Biochemist: The target is a putative pterin-4-alpha-carbinolamine dehydratase, and the binder is an antibody Fv.

Target: MKLSEENCRPIEKGERPLSGSEVQELSREVPGWAQRNAAIEREFSFKDFSEAMEFVNTVAGLAASEDHHPDISIMYNKVGLRLETHKIGGLSRNDFILAAKIDEMKAH

Starting Fv: VH: QVQLVQSGAEVKKPGASVKVSCKASGETSTSSWMHWVRQAPGQGLEWMGRILPATGFTKYAPRLQDRVTMTRDTSTSTVYMELSSLRSEDTAVYYCARLHNTDKTAYWGQGTTVTVSS VL: DVVMTQSPLSLPVTLGQPASISCKSSQSVLDDFGNDLLHWFQQRPGQSPRRLIYKASNRSSGVPDRFSGSGSGTDFTLKISRVEAEDVGVYYCMQQAYQYSTFGQGTRLEIK

Where is the site?

Structural biologist: Mainly on the target's helices, from Glu51 to Ser65 and Lys101 to Ala107, plus terminal His108 and a strand carrying Arg42 and Ser45. Numbering is sequential along each chain. Binder residues are marked VH or VL; unmarked ones are the target's. All structures and outcomes are computed, not measured, and may be mistaken.

Biochemist: With the starting Fv as the reference, what about VH A54Y with VL Y98R?

Structural biologist: That mutant scores below it. VH Ala54 grazes Leu62 and Ser65, and VL Tyr98 rests against Lys47. The mutant cannot be placed reliably, so the cause is unclear.

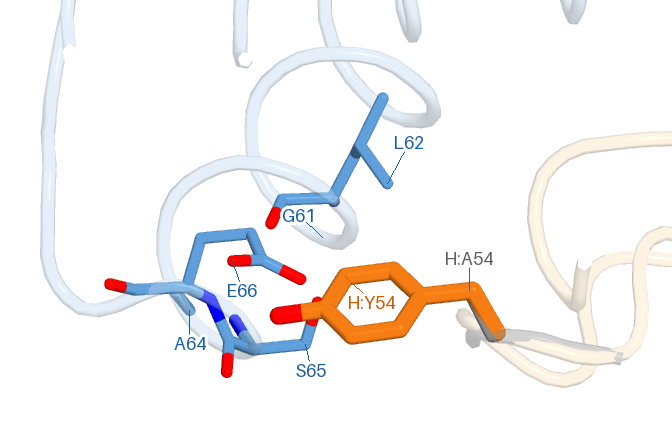
VH A54Y, overlaid on the reference pose near Leu62 and Ser65, with the old side chain gray, the new orange and target residues blue. These views use one predicted model apiece and draw its polar contacts as dashes; some don't hold up in repeat predictions, and the text doesn't count them.

Biochemist: VH R50H and F57S with VL D32N?

Structural biologist: Predicted affinity falls. The original side chains meet His108, Asn57 and Thr58, and Ser45, respectively. Shortening the VH pair may cost packing, but no dependable structure confirms it.

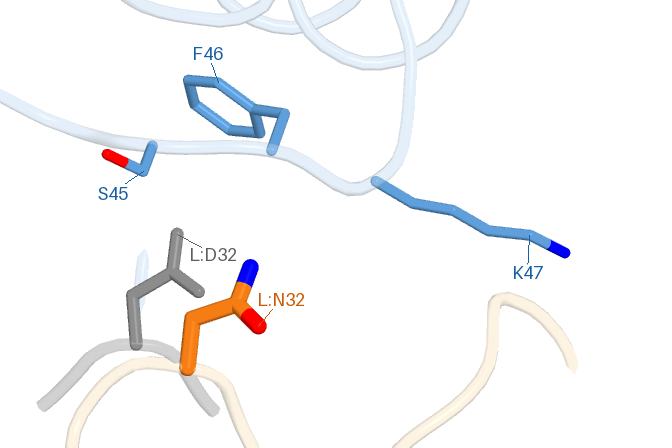
VL D32N beside Ser45, Phe46 and Lys47.

Biochemist: VH E27R and T55V with VL D32L?

Structural biologist: The set is computed to be unfavorable. Replacing VH Glu27 should relieve repulsion from Glu5, but leucine cannot keep the hydrogen bond from VL Asp32 to Ser45. The mutant's placement is uncertain, leaving that tradeoff a guess.

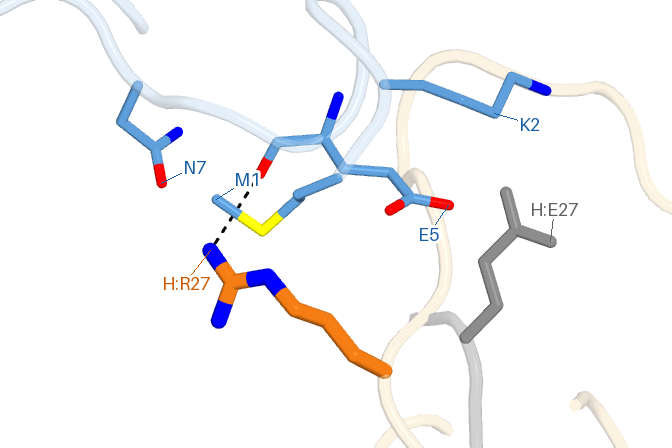
VH E27R near Lys2 and Glu5.

Biochemist: VH F57Y alone?

Structural biologist: It is predicted to weaken binding. VH Phe57 lies against Asn57 and Thr58. Tyrosine adds only a hydroxyl, and no trustworthy pose shows why that matters.

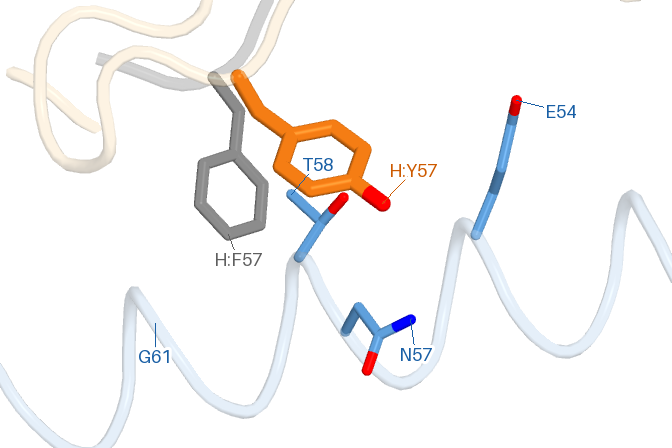
VH F57Y beside Asn57 and Thr58.

Biochemist: VH S29Y with H100V?

Structural biologist: This scores below the reference. VH Ser29 hydrogen-bonds to Glu104, which VH His100 only brushes. Bulky tyrosine may forfeit that bond, though the new geometry is unresolved.

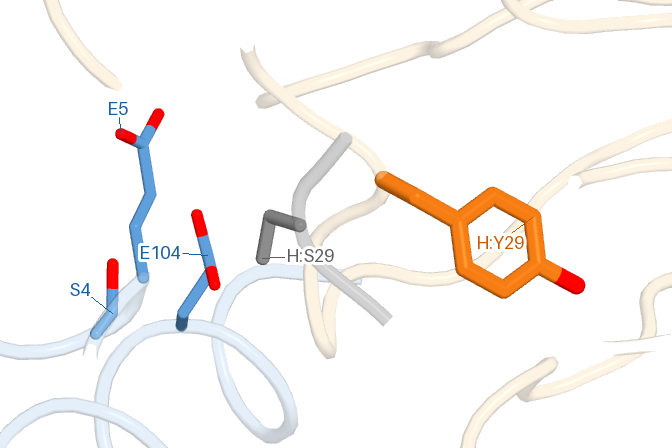
VH S29Y, overlaid on the reference pose near Glu5 and Glu104.

Biochemist: VH N101T with VL Y98W and Q99S?

Structural biologist: Predicted affinity rises, and this becomes the reference. VL Ser99 hydrogen-bonds to Glu51 and Glu54, where glutamine only leaned on Glu51. VL Trp98 keeps the Lys47 contact, while VH Thr101 loses asparagine's bond to the Ala107 backbone. The hydroxyl plausibly suits those carboxylates, but no change is isolated.

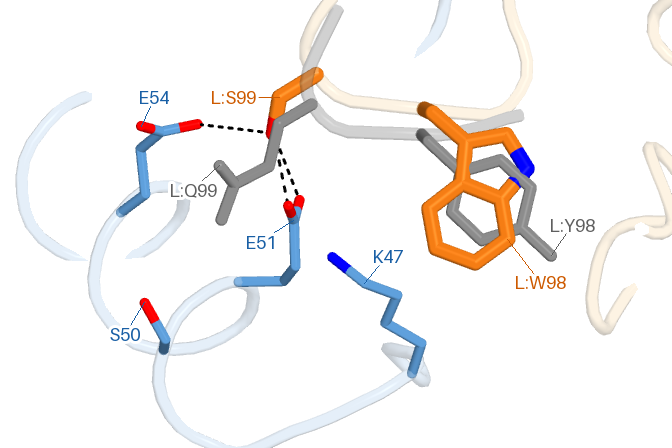
VL Q99S and Y98W with Lys47, Glu51 and Glu54.

Biochemist: VH T102S?

Structural biologist: Predicted affinity is about level, so the reference stays. Threonine skims Lys2 and serine skims Ala107, suggesting that neither contributes much.

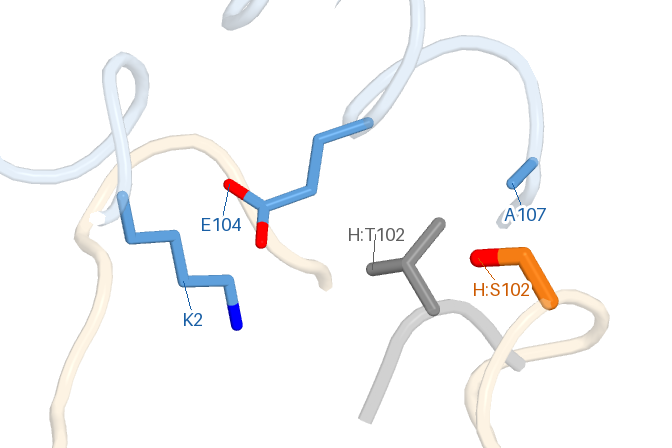
VH T102S near Lys2 and Ala107.

Biochemist: VL F33D?

Structural biologist: It is predicted to strengthen binding greatly and is carried forward. Phenylalanine merely rests against Arg42, whereas aspartate forms a salt bridge with it. VL Asp32 also gains a bridge to Lys106, and VH Trp33 gains packing with Thr58. This basic patch appears to prefer a complementary charge to a ring.

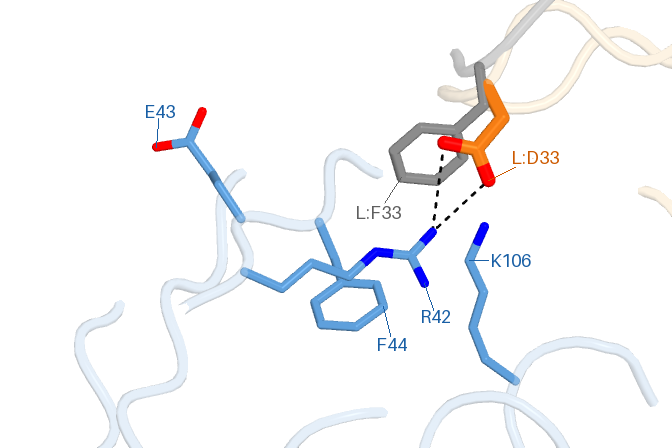
VL F33D with Arg42 and Lys106.

Biochemist: VH S32D and F57Y with VL Q96Y?

Structural biologist: Together they are predicted to destabilize the complex. VH Asp32 replaces a hydrogen bond to Glu104 with a like charge, and His108 loses its bonds to VL Gln96 and VH Arg50. VH Tyr57 finds a hydrogen bond to Glu54, apparently too little to compensate.

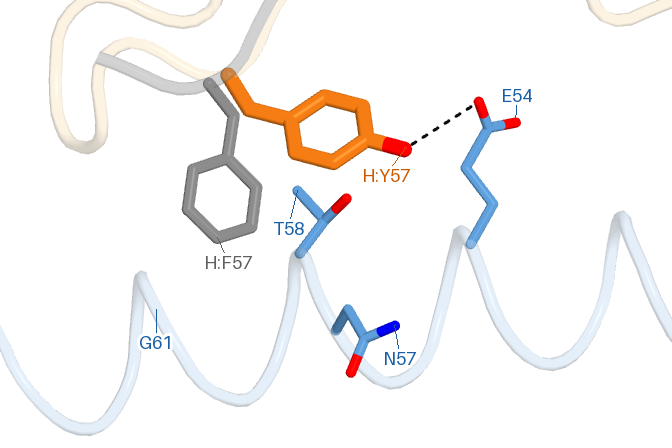
VH F57Y with Glu54, Asn57 and Thr58.

Biochemist: VL W98Y with S99A?

Structural biologist: Predicted affinity falls sharply. Either ring contacts Lys47, but alanine lacks the hydroxyl that links VL Ser99 to Glu54. The Lys106 salt bridge and the packing of VH Trp33 with Thr58 also go, so that hydroxyl may be only part of the cost.

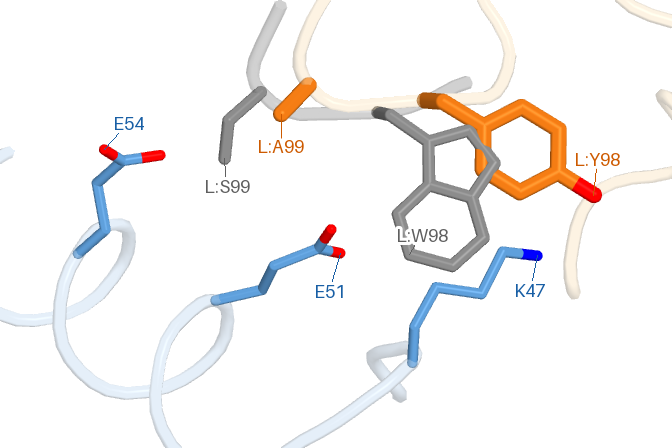
VL W98Y and S99A near Lys47, Glu51 and Glu54.

Biochemist: VH R50Y with VL D32N and D33L?

Structural biologist: That scores far below the reference. It removes the charges that pair with Lys106 and Arg42, along with the arginine bonded to His108. Those losses are a likely cause, although the mutant has no reliable pose.

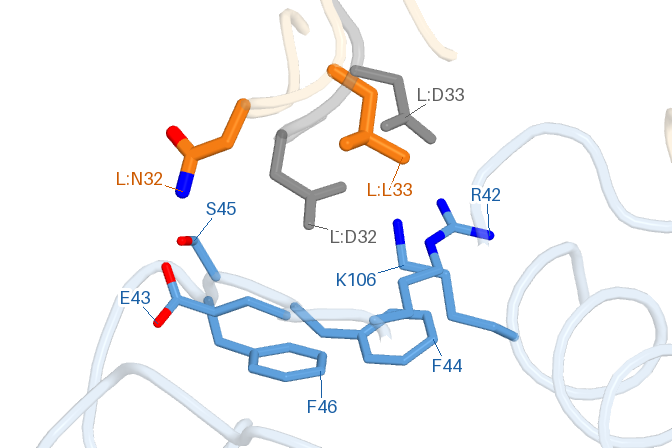
VL D32N and D33L, overlaid on the reference pose near Arg42, Ser45 and Lys106.

Biochemist: VL D32E?

Structural biologist: It is computed to be roughly neutral and is not kept. Glutamate lies against Ser45 and Phe46 without aspartate's backbone hydrogen bond or Lys106 bridge. Some VH polar contacts vanish too, so the contacts don't explain the tie.

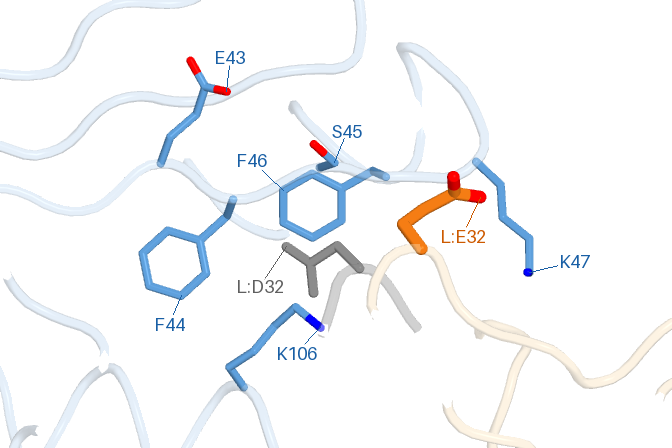
VL D32E beside Ser45, Phe46 and Lys106.

Biochemist: VH S29E and S31H with VL Q96N?

Structural biologist: The combination is computed to be strongly unfavorable. Both serines' hydrogen bonds to Glu104 disappear, as does a backbone bond to Met105, and VH Glu29 sits close to Glu5 and Glu104. VL Asn96 still holds His108, which points toward the VH changes as the trouble.

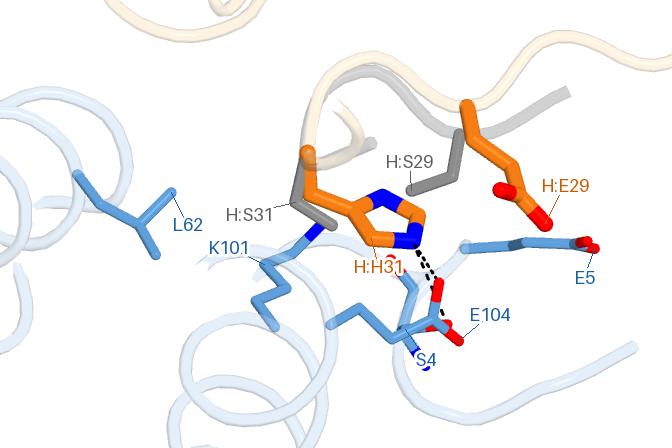
VH S31H and S29E near Glu5, Lys101 and Glu104.

Biochemist: VH A54T with K59R?

Structural biologist: Predicted affinity falls steeply. Yet VH Thr54 packs against Leu62, which alanine hardly reaches, and VH Arg59 preserves the salt bridge to Glu54. The contacts offer no explanation.

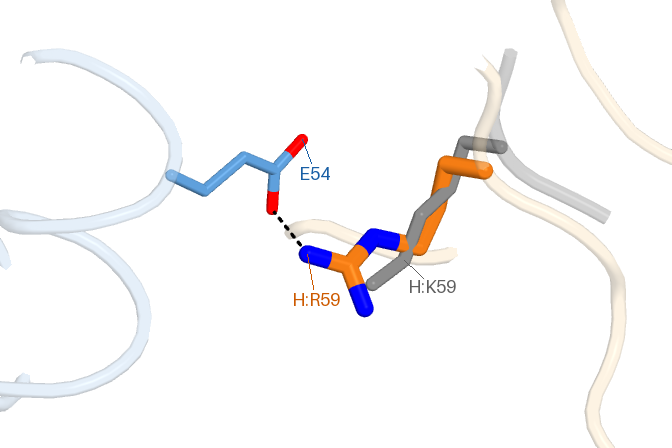
VH K59R beside Glu54.

Biochemist: VH S32Q with VL A97G?

Structural biologist: The pair is predicted to stabilize the complex greatly and becomes the reference. VH Gln32 keeps serine's contacts with Glu104. VL Ala97 only grazes Glu51, whereas the glycine backbone bonds to His108. VL Gln96 also engages His108 more fully, although VH Arg50 loses its bond there and VH Arg98 its bridge to Glu104. Glycine may let the loop settle around the target's terminus, but either change could be responsible.

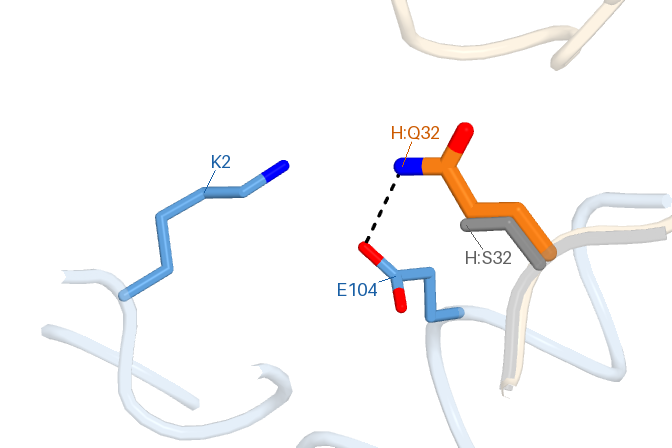
VH S32Q with Lys2 and Glu104.

Biochemist: VH S29Y, R50E and F57L?

Structural biologist: This mutant scores far below the reference. VH Tyr29 lies against Lys2 and Glu5 instead of bonding to Glu104, and VH Ser31 lets go of Lys101, Glu104 and Met105, suggesting a displaced loop. VH Glu50 scarcely reaches His108, while VH Leu57 retains contact with Thr58.

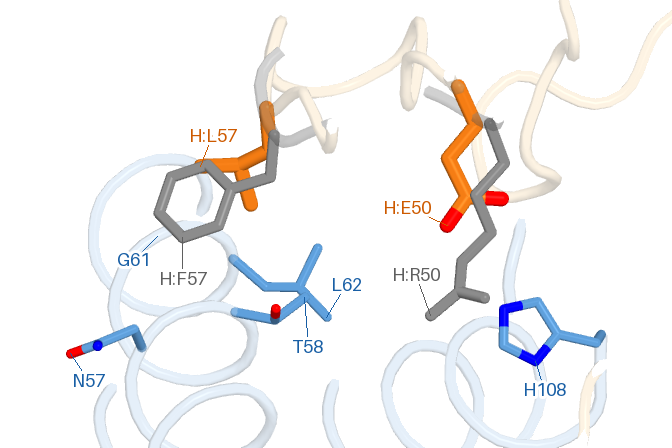
VH F57L and R50E with Asn57, Thr58 and His108.

Biochemist: VH W33L?

Structural biologist: It is predicted to weaken binding severely. Tryptophan spans Thr58, Met105 and His108 and hydrogen-bonds to the Met105 backbone. Leucine, smaller and lacking a side-chain donor, reaches only His108. VH His35, Arg50 and Leu52 lose contacts too, so the indole seems to organize its neighbors.

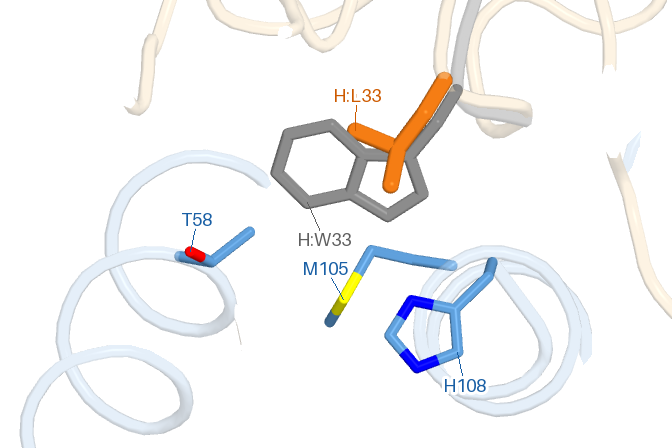
VH W33L with Thr58, Met105 and His108.

Biochemist: VH H35N, R50N and K59H?

Structural biologist: They are computed to be highly unfavorable. VH Asn35 loses the bond to the His108 backbone, VH Asn50 hardly meets that residue, and VH His59 offers Glu54 a hydrogen bond in place of a salt bridge. New contacts elsewhere with His108 and Lys2 apparently cannot make up for the shorter side chains.

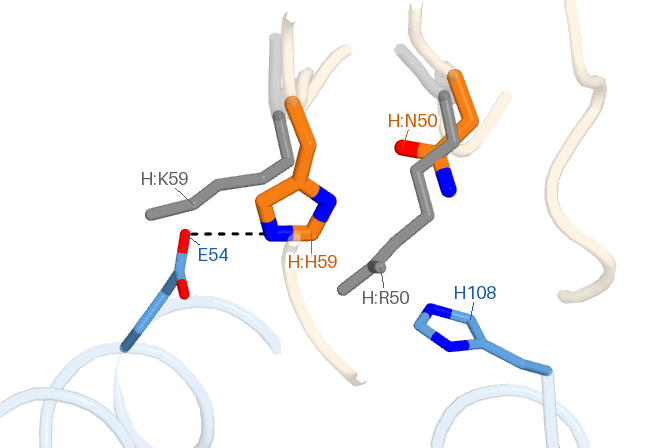
VH K59H and R50N with Glu54 and His108.

Biochemist: Which design comes out best overall?

Structural biologist: The one carrying VH S32Q and N101T with VL F33D, A97G, Y98W and Q99S. It scores far above the start, with a confidently predicted interface.

Final Fv: VH: QVQLVQSGAEVKKPGASVKVSCKASGETSTSQWMHWVRQAPGQGLEWMGRILPATGFTKYAPRLQDRVTMTRDTSTSTVYMELSSLRSEDTAVYYCARLHTTDKTAYWGQGTTVTVSS VL: DVVMTQSPLSLPVTLGQPASISCKSSQSVLDDDGNDLLHWFQQRPGQSPRRLIYKASNRSSGVPDRFSGSGSGTDFTLKISRVEAEDVGVYYCMQQGWSYSTFGQGTRLEIK

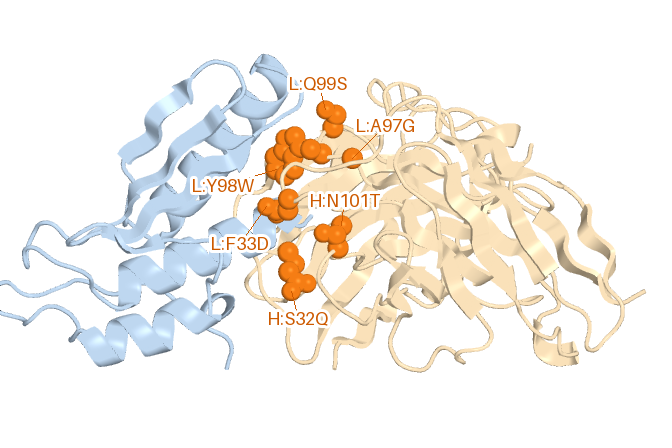
The final complex, with the target pale blue, the binder pale orange and side chains that differ from the start as orange spheres.

Biochemist: So what does this target want from a binder?

Structural biologist: The predictions favor large aromatics around Met105 and His108. VH Trp33 has the most direct support. VL Trp98, never changed alone, contacts both residues in the final model, along with Phe46, Glu51, Phe55 and Lys106. His108 is also held by VH His35 and Arg50 and by VL Gln96 and Gly97, while VH Leu52, Thr55 and Phe57 cover the helix from Asn57 to Leu62.

Around that core, they favor an acid at VL 33 for Arg42, with either aspartate or glutamate at VL 32. Neutral hydrogen-bond donors suit VH 29, 31 and 32 facing Glu104, and VL Ser99 and VH Lys59 complement Glu51 and Glu54.

They argue against shrinking VH Trp33 or putting tyrosine at VH 57. With less certainty, because those changes come in groups, they also disfavor acids near Glu104, bulk at VH 29 and shorter side chains at VH 35 and 50.